Designing a minibinder against a hydrogenase maturation protease

An isoleucine sits on a helix at this site, its greasy side chain directly beside a glutamate. The target is a hydrogenase maturation protease from Pseudomonadota, possibly just one domain of it, and the binder was a 66-residue miniprotein.

Target sequence: MSVVVFAVGNPSRGDDALGPLLMAGLEQQARPGVHLVSDFQLQIEHALDLEGHQLALFIDAGTGTPAPFDFREIGPAATRPVSSHALAPEAVLQVYADIQRRPPPAAFVLCVCGEDFRLGEGLSPAAERNLAAARGHLERCLEQADPACWRRYIDSLAASELST

Starting binder sequence: DDSDRRARISLRRIIRILRILARQDGVSDDRFDRFVERILRRYPNPEDQYEALREAVLAILRRRNQ

Co-folded model of the target and the binder:
Amino acid sequence: MSVVVFAVGNPSRGDDALGPLLMAGLEQQARPGVHLVSDFQLQIEHALDLEGHQLALFIDAGTGTPAPFDFREIGPAATRPVSSHALAPEAVLQVYADIQRRPPPAAFVLCVCGEDFRLGEGLSPAAERNLAAARGHLERCLEQADPACWRRYIDSLAASELST
Amino acid sequence: DDSDRRARISLRRIIRILRILARQDGVSDDRFDRFVERILRRYPNPEDQYEALREAVLAILRRRNQ
């Protein structure tokens, strides 16, 4: 199954480097059937990168994200921009549906918990731990690049949260 | 510079999306090409060209949702 992986974030802004760092690891692995796209922000034209893939993964970082990471399925939707020109992943899926006149691939977000996005800072110690956890999950996902498997992982993570 | 090169890549890709939408609305490739040429002449740099074409895409998508 062919998967496209998007990583967004500014590598120079502390924990905002979490997506780029995960992407750099994937680039070194050269996994068959995994197409990699990186940028500072999602744009309208990223809808073109969805074509020909059955599965999409968006990697991001956020300070409001539960530690160590959040993993969820998303669908197309017209949503407000993250910044003046950036799109949410759901909006990229909606652009795809509009231009291709068919549903987008099954799509998921992996958002790594970050604490410090100050310009010029390296990763926080908590972000290092969160990165390691997210990398393990990402690798597990890409070993079984299948929407049904990824949905089961979501259910498993939700079940773990009941014990807290 | 690197930002100009990235803007030109983005420009080509947004034009590709706009062409798809134009074809769906029955606009000939010749009419489309003349529209794009006018935008490229009107704006001095790739970033402004990109923004104008991005707004054209958004305008089409908004109209389709009405």

That isoleucine is the target's I44, which shares its helix with E45, L48 and D49. Another target helix contributes Q94, V95, D98 and I99, while loops supply A78, S84, H85 and R101. The binder faced this surface with its first and third helices. Every structure and every effect described here came from computer prediction, and none was measured. Each trial mutated the best design so far, called the parent, and was compared with it.

In trial 1, with R16V and I20M included, the binder was predicted to track the parent closely. Both positions lie on its first helix. Valine at 16 rested against the target's L48 as the arginine had, suggesting that this contact needed only hydrocarbon. Methionine at 20 merely grazed the target's I99 and Q100, whereas the isoleucine had sat firmly against I99. The parent was unchanged.

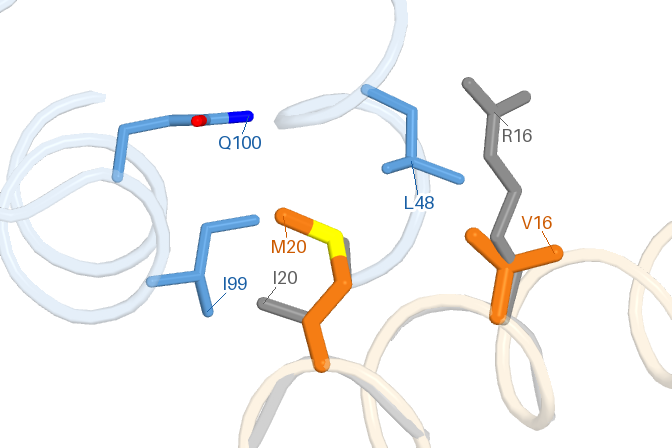
R16V and I20M near the target's L48, I99 and Q100, with old side chains in gray, new ones in orange and target residues in blue. Dashes in these pictures mark polar contacts in a single prediction; the discussion ignores those that don't recur across predictions.

In trial 2, the predicted effect of R13H and R64Q on binding was severely detrimental. The variant could not be placed reliably on the target. In the parent, R13 on the first helix had lain along the target's E45 and L48, hydrogen bonded to the E45 backbone and formed a salt bridge with D49. Histidine is shorter and mostly uncharged, so it probably could not do all this. Removing R64 from the third helix should, if anything, have eased repulsion from the target's R101. Neither mutation was kept.

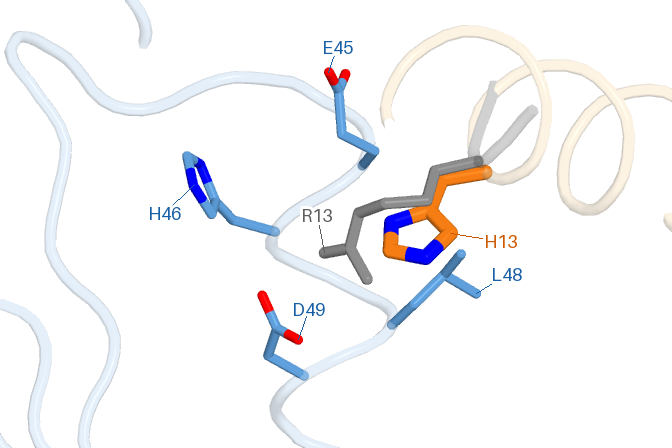
R13H beside the target's E45, H46, L48 and D49.

For the L21N, E51R and R54K variant of trial 3, predicted affinity fell far below the parent's. No trustworthy bound arrangement emerged. L21 on the first helix had covered the target's I99, a poor job for polar asparagine. On the third helix, E51 had hydrogen bonded to the target's H85, and R54 had leaned against I44 and H85. Reversing the charge at 51 or shortening the side chain at 54 could also have hurt, and all three mutations were dropped.

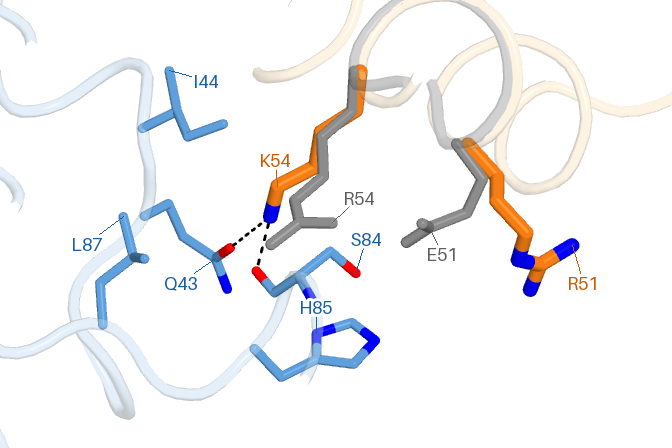
E51R and R54K with the target's Q43, I44, S84, H85 and L87.

Carrying I20V and R64G, the binder in trial 4 was expected to underperform the parent. Valine still reached the target's I99, and glycine removed the like-charge pairing with R101, so the contacts offered no clear explanation. Glycine may have loosened the binder's third helix, or the smaller valine may have covered I99 less well. The parent stayed.

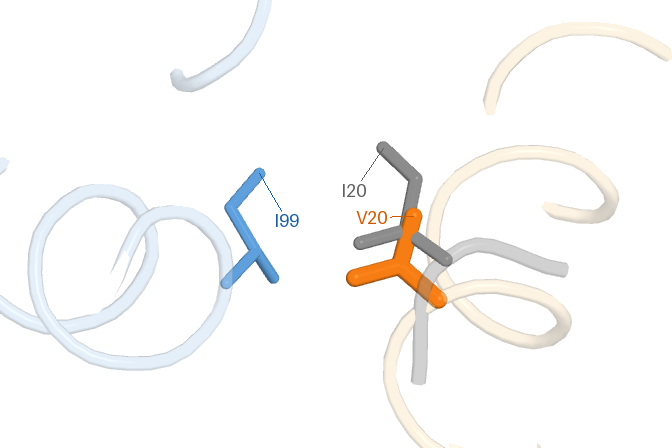
I20V next to the target's I99.

In trial 5, the computed effect of R13H, I17L and R54N on binding was strongly unfavorable. The prediction settled on no dependable complex. Besides removing both arginines, the variant reshaped position 17 on the first helix, where isoleucine had nestled among the target's I44, E45, L48 and I99. R13H had now appeared in two large losses, which made it a suspect without isolating it. The set was discarded.

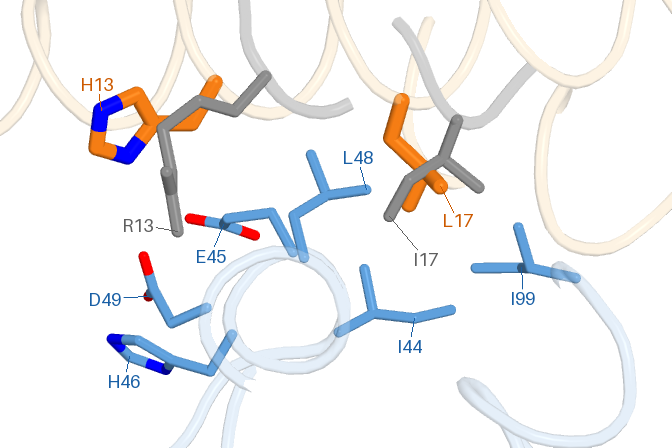
R13H and I17L among the target's I44, E45, H46, L48, D49 and I99.

For the R16V and I17V variant of trial 6, predicted affinity rose above the parent's. V16 retained the contact with the target's L48. V17 kept E45 and L48 but no longer reached I44 or I99, and the binder's S10 lost its hydrogen bond to E45. Contacts alone therefore did not explain the gain. Since R16V had been part of a neutral pair earlier, the smaller residue at 17 may have let the helix seat more comfortably, though it was not tested alone. This variant became the parent.

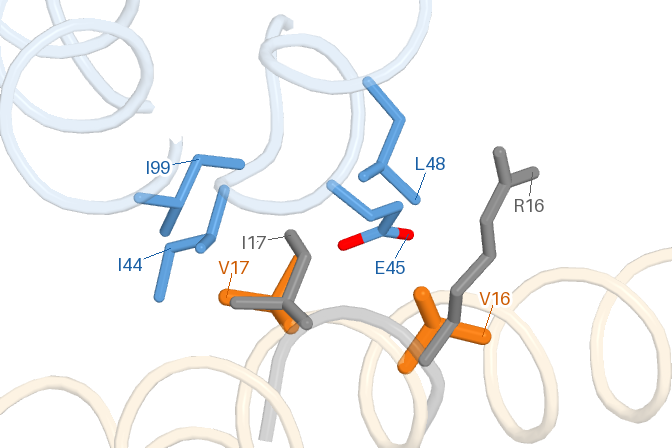
R16V and I17V facing the target's I44, E45, L48 and I99.

With R62A in trial 7, the binder was predicted to perform about as well as the parent. Neither arginine nor alanine at this third-helix position made lasting contact with the target, which probably explains the indifference. The mutation was not adopted.

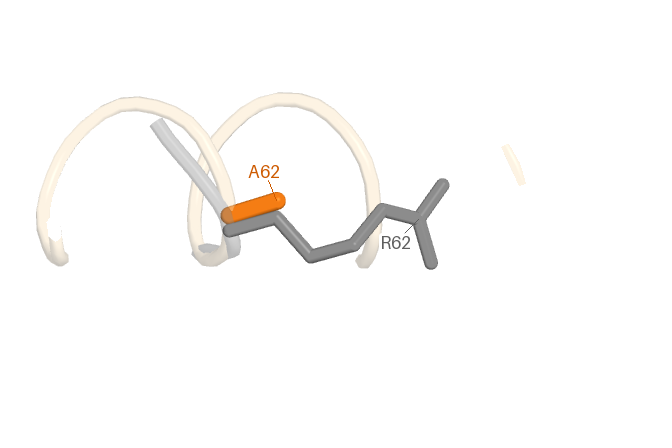
R62A, with no target residue close enough to be drawn.

In trial 8, the modelled effect of R6S and I20S on binding was detrimental. Position 6, early in the first helix, stayed clear of the target with either side chain. Serine at 20 hydrogen bonded to the backbone of the target's I99 but gave up the isoleucine's nonpolar contact with that residue. This may have been a poor exchange, and two serines may also have weakened the helix. Both were left behind.

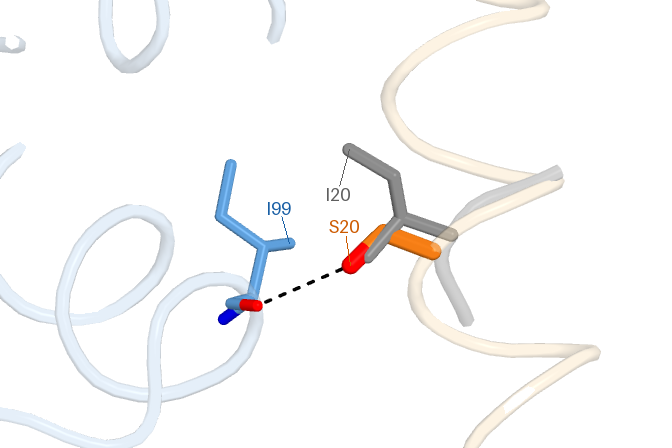
I20S alongside the target's I99.

For the N65H variant of trial 9, affinity was predicted to rise relative to the parent. The asparagine, at the end of the binder's third helix, had only brushed the target's A78. Histidine settled against A78, Q94 and D98 and hydrogen bonded to D98. Its ring offers both a flat surface and a hydrogen bond donor, which plausibly suited this partly polar patch. As the only mutation, N65H earned the credit and joined the parent.

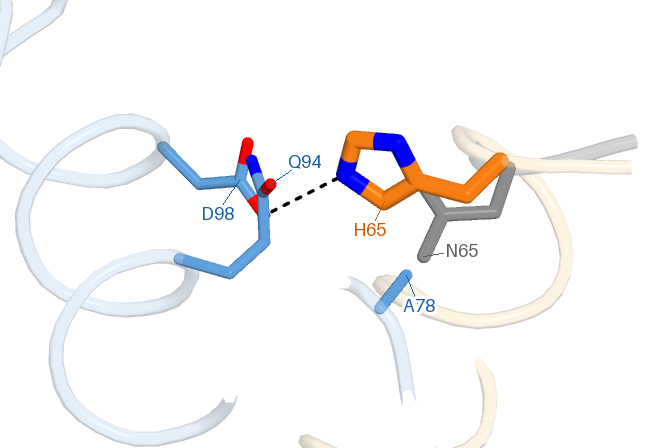
N65H with the target's A78, Q94 and D98.

With S10V, L61K and H65K together in trial 10, the binder was expected to fall well short of the parent. Valine at 10, like serine, only skimmed the target's E45. On the third helix, L61 had rested against the target's D98, and lysine formed a salt bridge with it while touching V95. K65, however, lost the histidine's contacts with Q94 and D98 and hardly reached A78. The binder's I14 also slipped off I44, and V17 off E45. The new charge pair apparently could not repay these losses, and the parent stood.

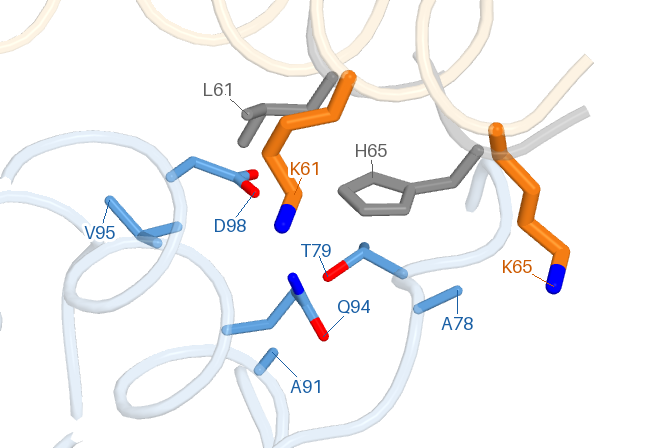
L61K and H65K near the target's A78, T79, A91, Q94, V95 and D98.

In trial 11, the predicted effect of S10T and L58G on binding was unfavorable. Threonine remained as marginal to the target's E45 as serine had been. L58 on the third helix had helped enclose the target's I44, and glycine left nothing to make that contact. Lost hydrophobic cover, perhaps with a floppier helix, was the likelier cause. Neither mutation went forward.

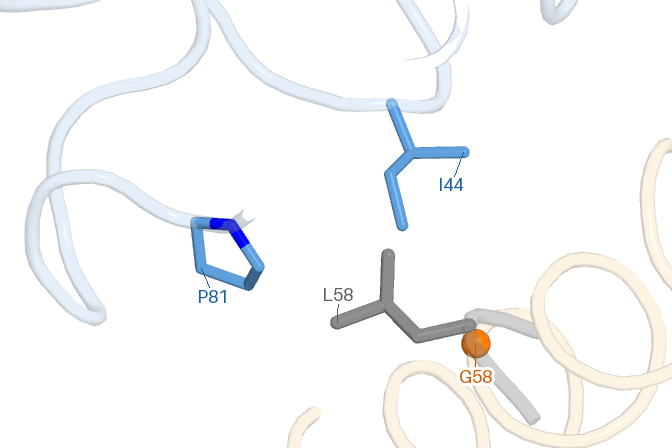
L58G with the target's I44 and P81.

For the Q24D variant of trial 12, computed affinity dropped sharply from the parent's. Q24, on the first helix, had hydrogen bonded to the backbone of the target's D98 and I99 and lain against R101. Aspartate gained a salt bridge with R101 but lost those backbone bonds. It is shorter and cannot donate to carbonyl oxygens as a glutamine amide can, which probably mattered more than matching the nearby charge. Q24 was retained.

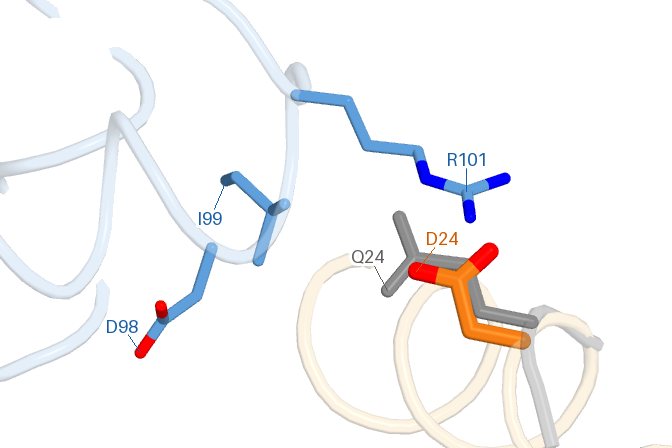
Q24D beside the target's D98, I99 and R101.

With V16F, V17D and R54N in trial 13, the binder was predicted to underperform the parent badly. Its position on the target was left uncertain. Aspartate at 17 would have put a negative charge where valine met the target's E45 and L48, and phenylalanine at 16 might have crowded L48. Asparagine was probably too short to replace R54, which in this parent contacted I44 and H85 and hydrogen bonded to the S84 backbone. Any of these could have contributed, and none was kept.

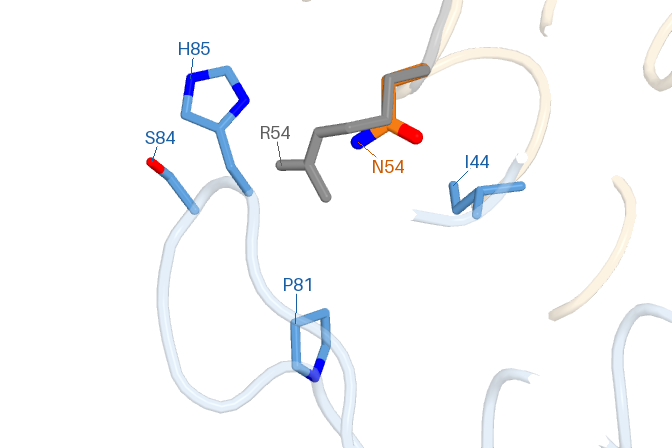
R54N, with the variant laid onto the parent's pose, near the target's I44, P81, S84 and H85.

In trial 14, the computed effect of R13Q, V17I and L58F on binding was detrimental. Q13 stayed against the target's E45 and L48 but lost the backbone hydrogen bond and the D49 salt bridge. I17 extended to the target's I44, V95 and I99, while F58 kept I44 and added R80 and L87. Elsewhere, the binder's R64 paired with D98 and H65 bonded to Q94, but V16 left L48 and R62 approached the like-charged R80. The wider contact apparently did not offset losing R13, or the larger side chains fitted less well. The parent remained.

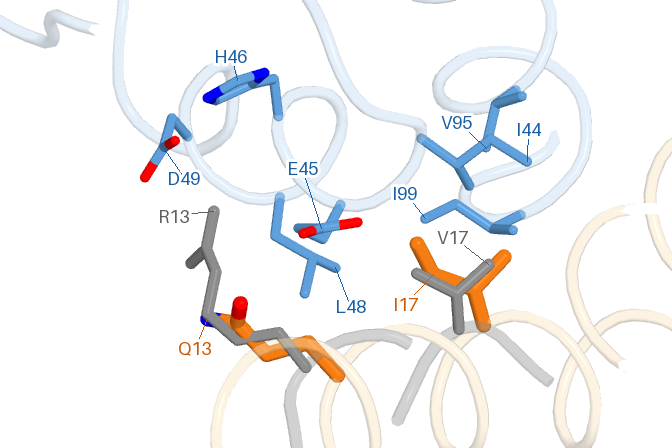
R13Q and V17I among the target's I44, E45, H46, L48, D49, V95 and I99.

For the S10Y and R13H variant of trial 15, predicted affinity fell steeply against the parent. No convincing docking was found. Tyrosine added bulk where serine had scarcely met the target's E45, and histidine again displaced the arginine that bridged to D49. Every variant with R13H had lost a reliable pose, whatever accompanied it, which pointed toward position 13. Both mutations were set aside.

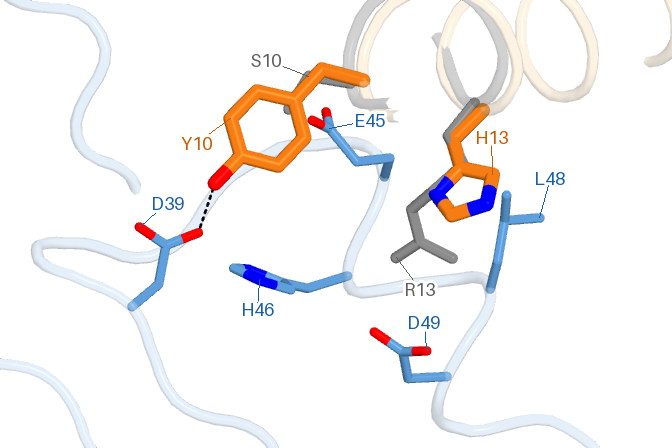
S10Y and R13H with the target's D39, E45, H46, L48 and D49.

With I14L, I20P and Y43N in trial 16, the binder was predicted to outbind the parent. On the first helix, L14 maintained the contact with the target's I44, P20 maintained the one with I99, and V17 regained I44. The binder's position 43, in a loop, was away from the target before and after. Leucine may have fitted I44 better, or proline, which usually disturbs helices, may have adjusted this one's path. The contacts could not apportion the gain, and all three mutations entered the parent.

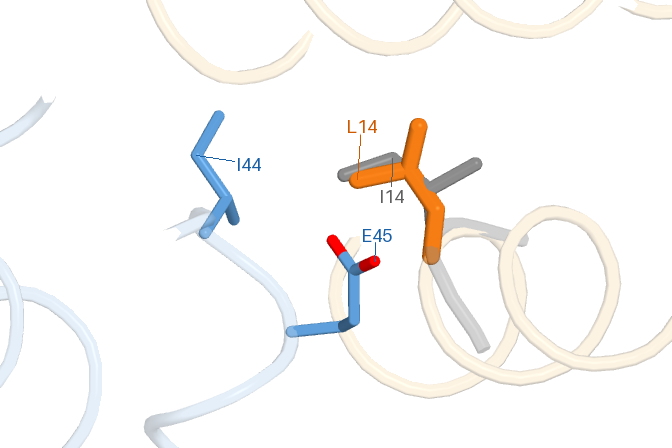
I14L next to the target's I44 and E45.

In trial 17, the predicted effect of R13K and R54D on binding was heavily detrimental. K13 still lay along the target's E45 and L48, yet despite its charge it made neither the D49 salt bridge nor the backbone hydrogen bond. D54 scarcely reached the target's I44 and lost the arginine's contact with H85 and its bonds to the S84 and H85 backbone. The binder's V17 also left E45, and R62 neared the target's R80. Arginine's reach and multiple donors seemed to matter at one or both positions, and both arginines stayed.

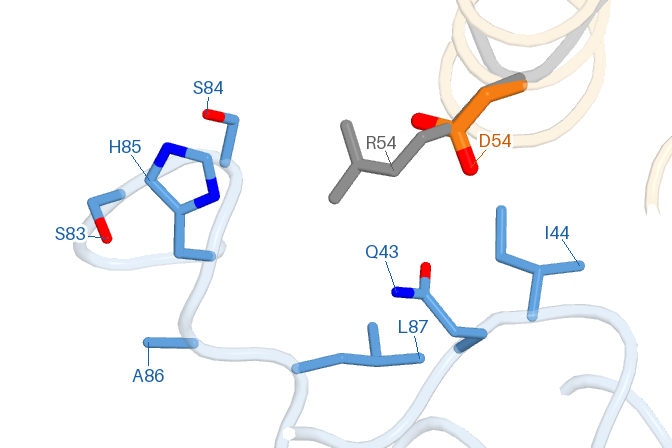
R54D with the target's Q43, I44, S83, S84, H85, A86 and L87.

For the D4E variant of trial 18, predicted affinity stayed level with the parent's. Neither acid, near the start of the first helix, engaged the target. The binder's L61 lost its contact with the target's D98, with no evident cost. The mutation was not carried forward.

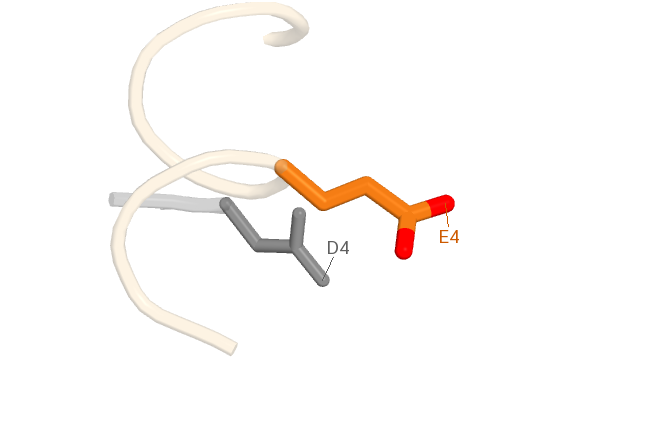
D4E, with no target residue near enough to be shown.

The best design overall came from trial 16 and carried I14L, R16V, I17V, I20P, Y43N and N65H. It was predicted to bind far better than the starting design, with a confidently modelled interface.

Final binder sequence: DDSDRRARISLRRLIVVLRPLARQDGVSDDRFDRFVERILRRNPNPEDQYEALREAVLAILRRRHQ

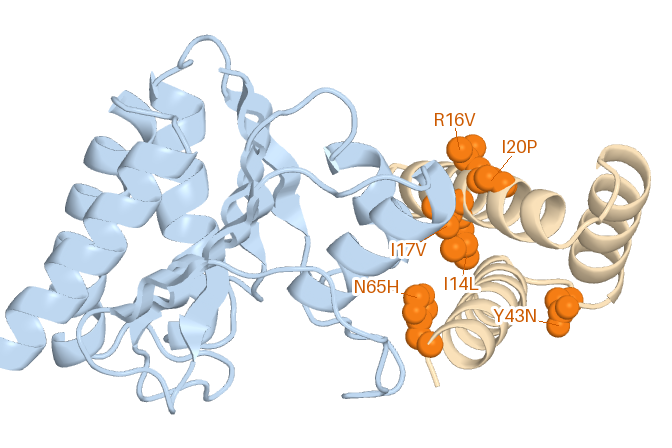
The final complex, with the target in pale blue, the binder in pale orange and side chains that differ from the start as orange spheres.

Taken together, the predictions favored enclosing the target's I44 with the binder's L14, V17, V57 and L58 and the long side chain of R54. They favored compact nonpolar residues at 16 and 17 against the target's L48, and nonpolar cover from 20 and 21 over I99. Proline at 20 was supported only in combination with other mutations.

Around that core, they favored polar side chains with the right reach and donors: arginine at 13 for the target's D49 and the E45 backbone, arginine at 54 for the S84 and H85 backbone, glutamine at 24 for the D98 and I99 backbone, and histidine at 65 for D98 and its surroundings. Positions 24 and 65 had the support of single mutations. Every variant lacking either arginine fared worse, though always with other changes present. The binder's Y50 hydrogen bonded to the target's Q43 and E45, and E51 to H85, but neither was tested alone.

The predictions argued against trading these hydrogen bonds for a simple charge pair and, less conclusively, against glycine in the third helix or polar residues at 17, 20 and 21. The changes tried at 4 and 62 made little difference, and a broader contact surface did not by itself mean better predicted binding.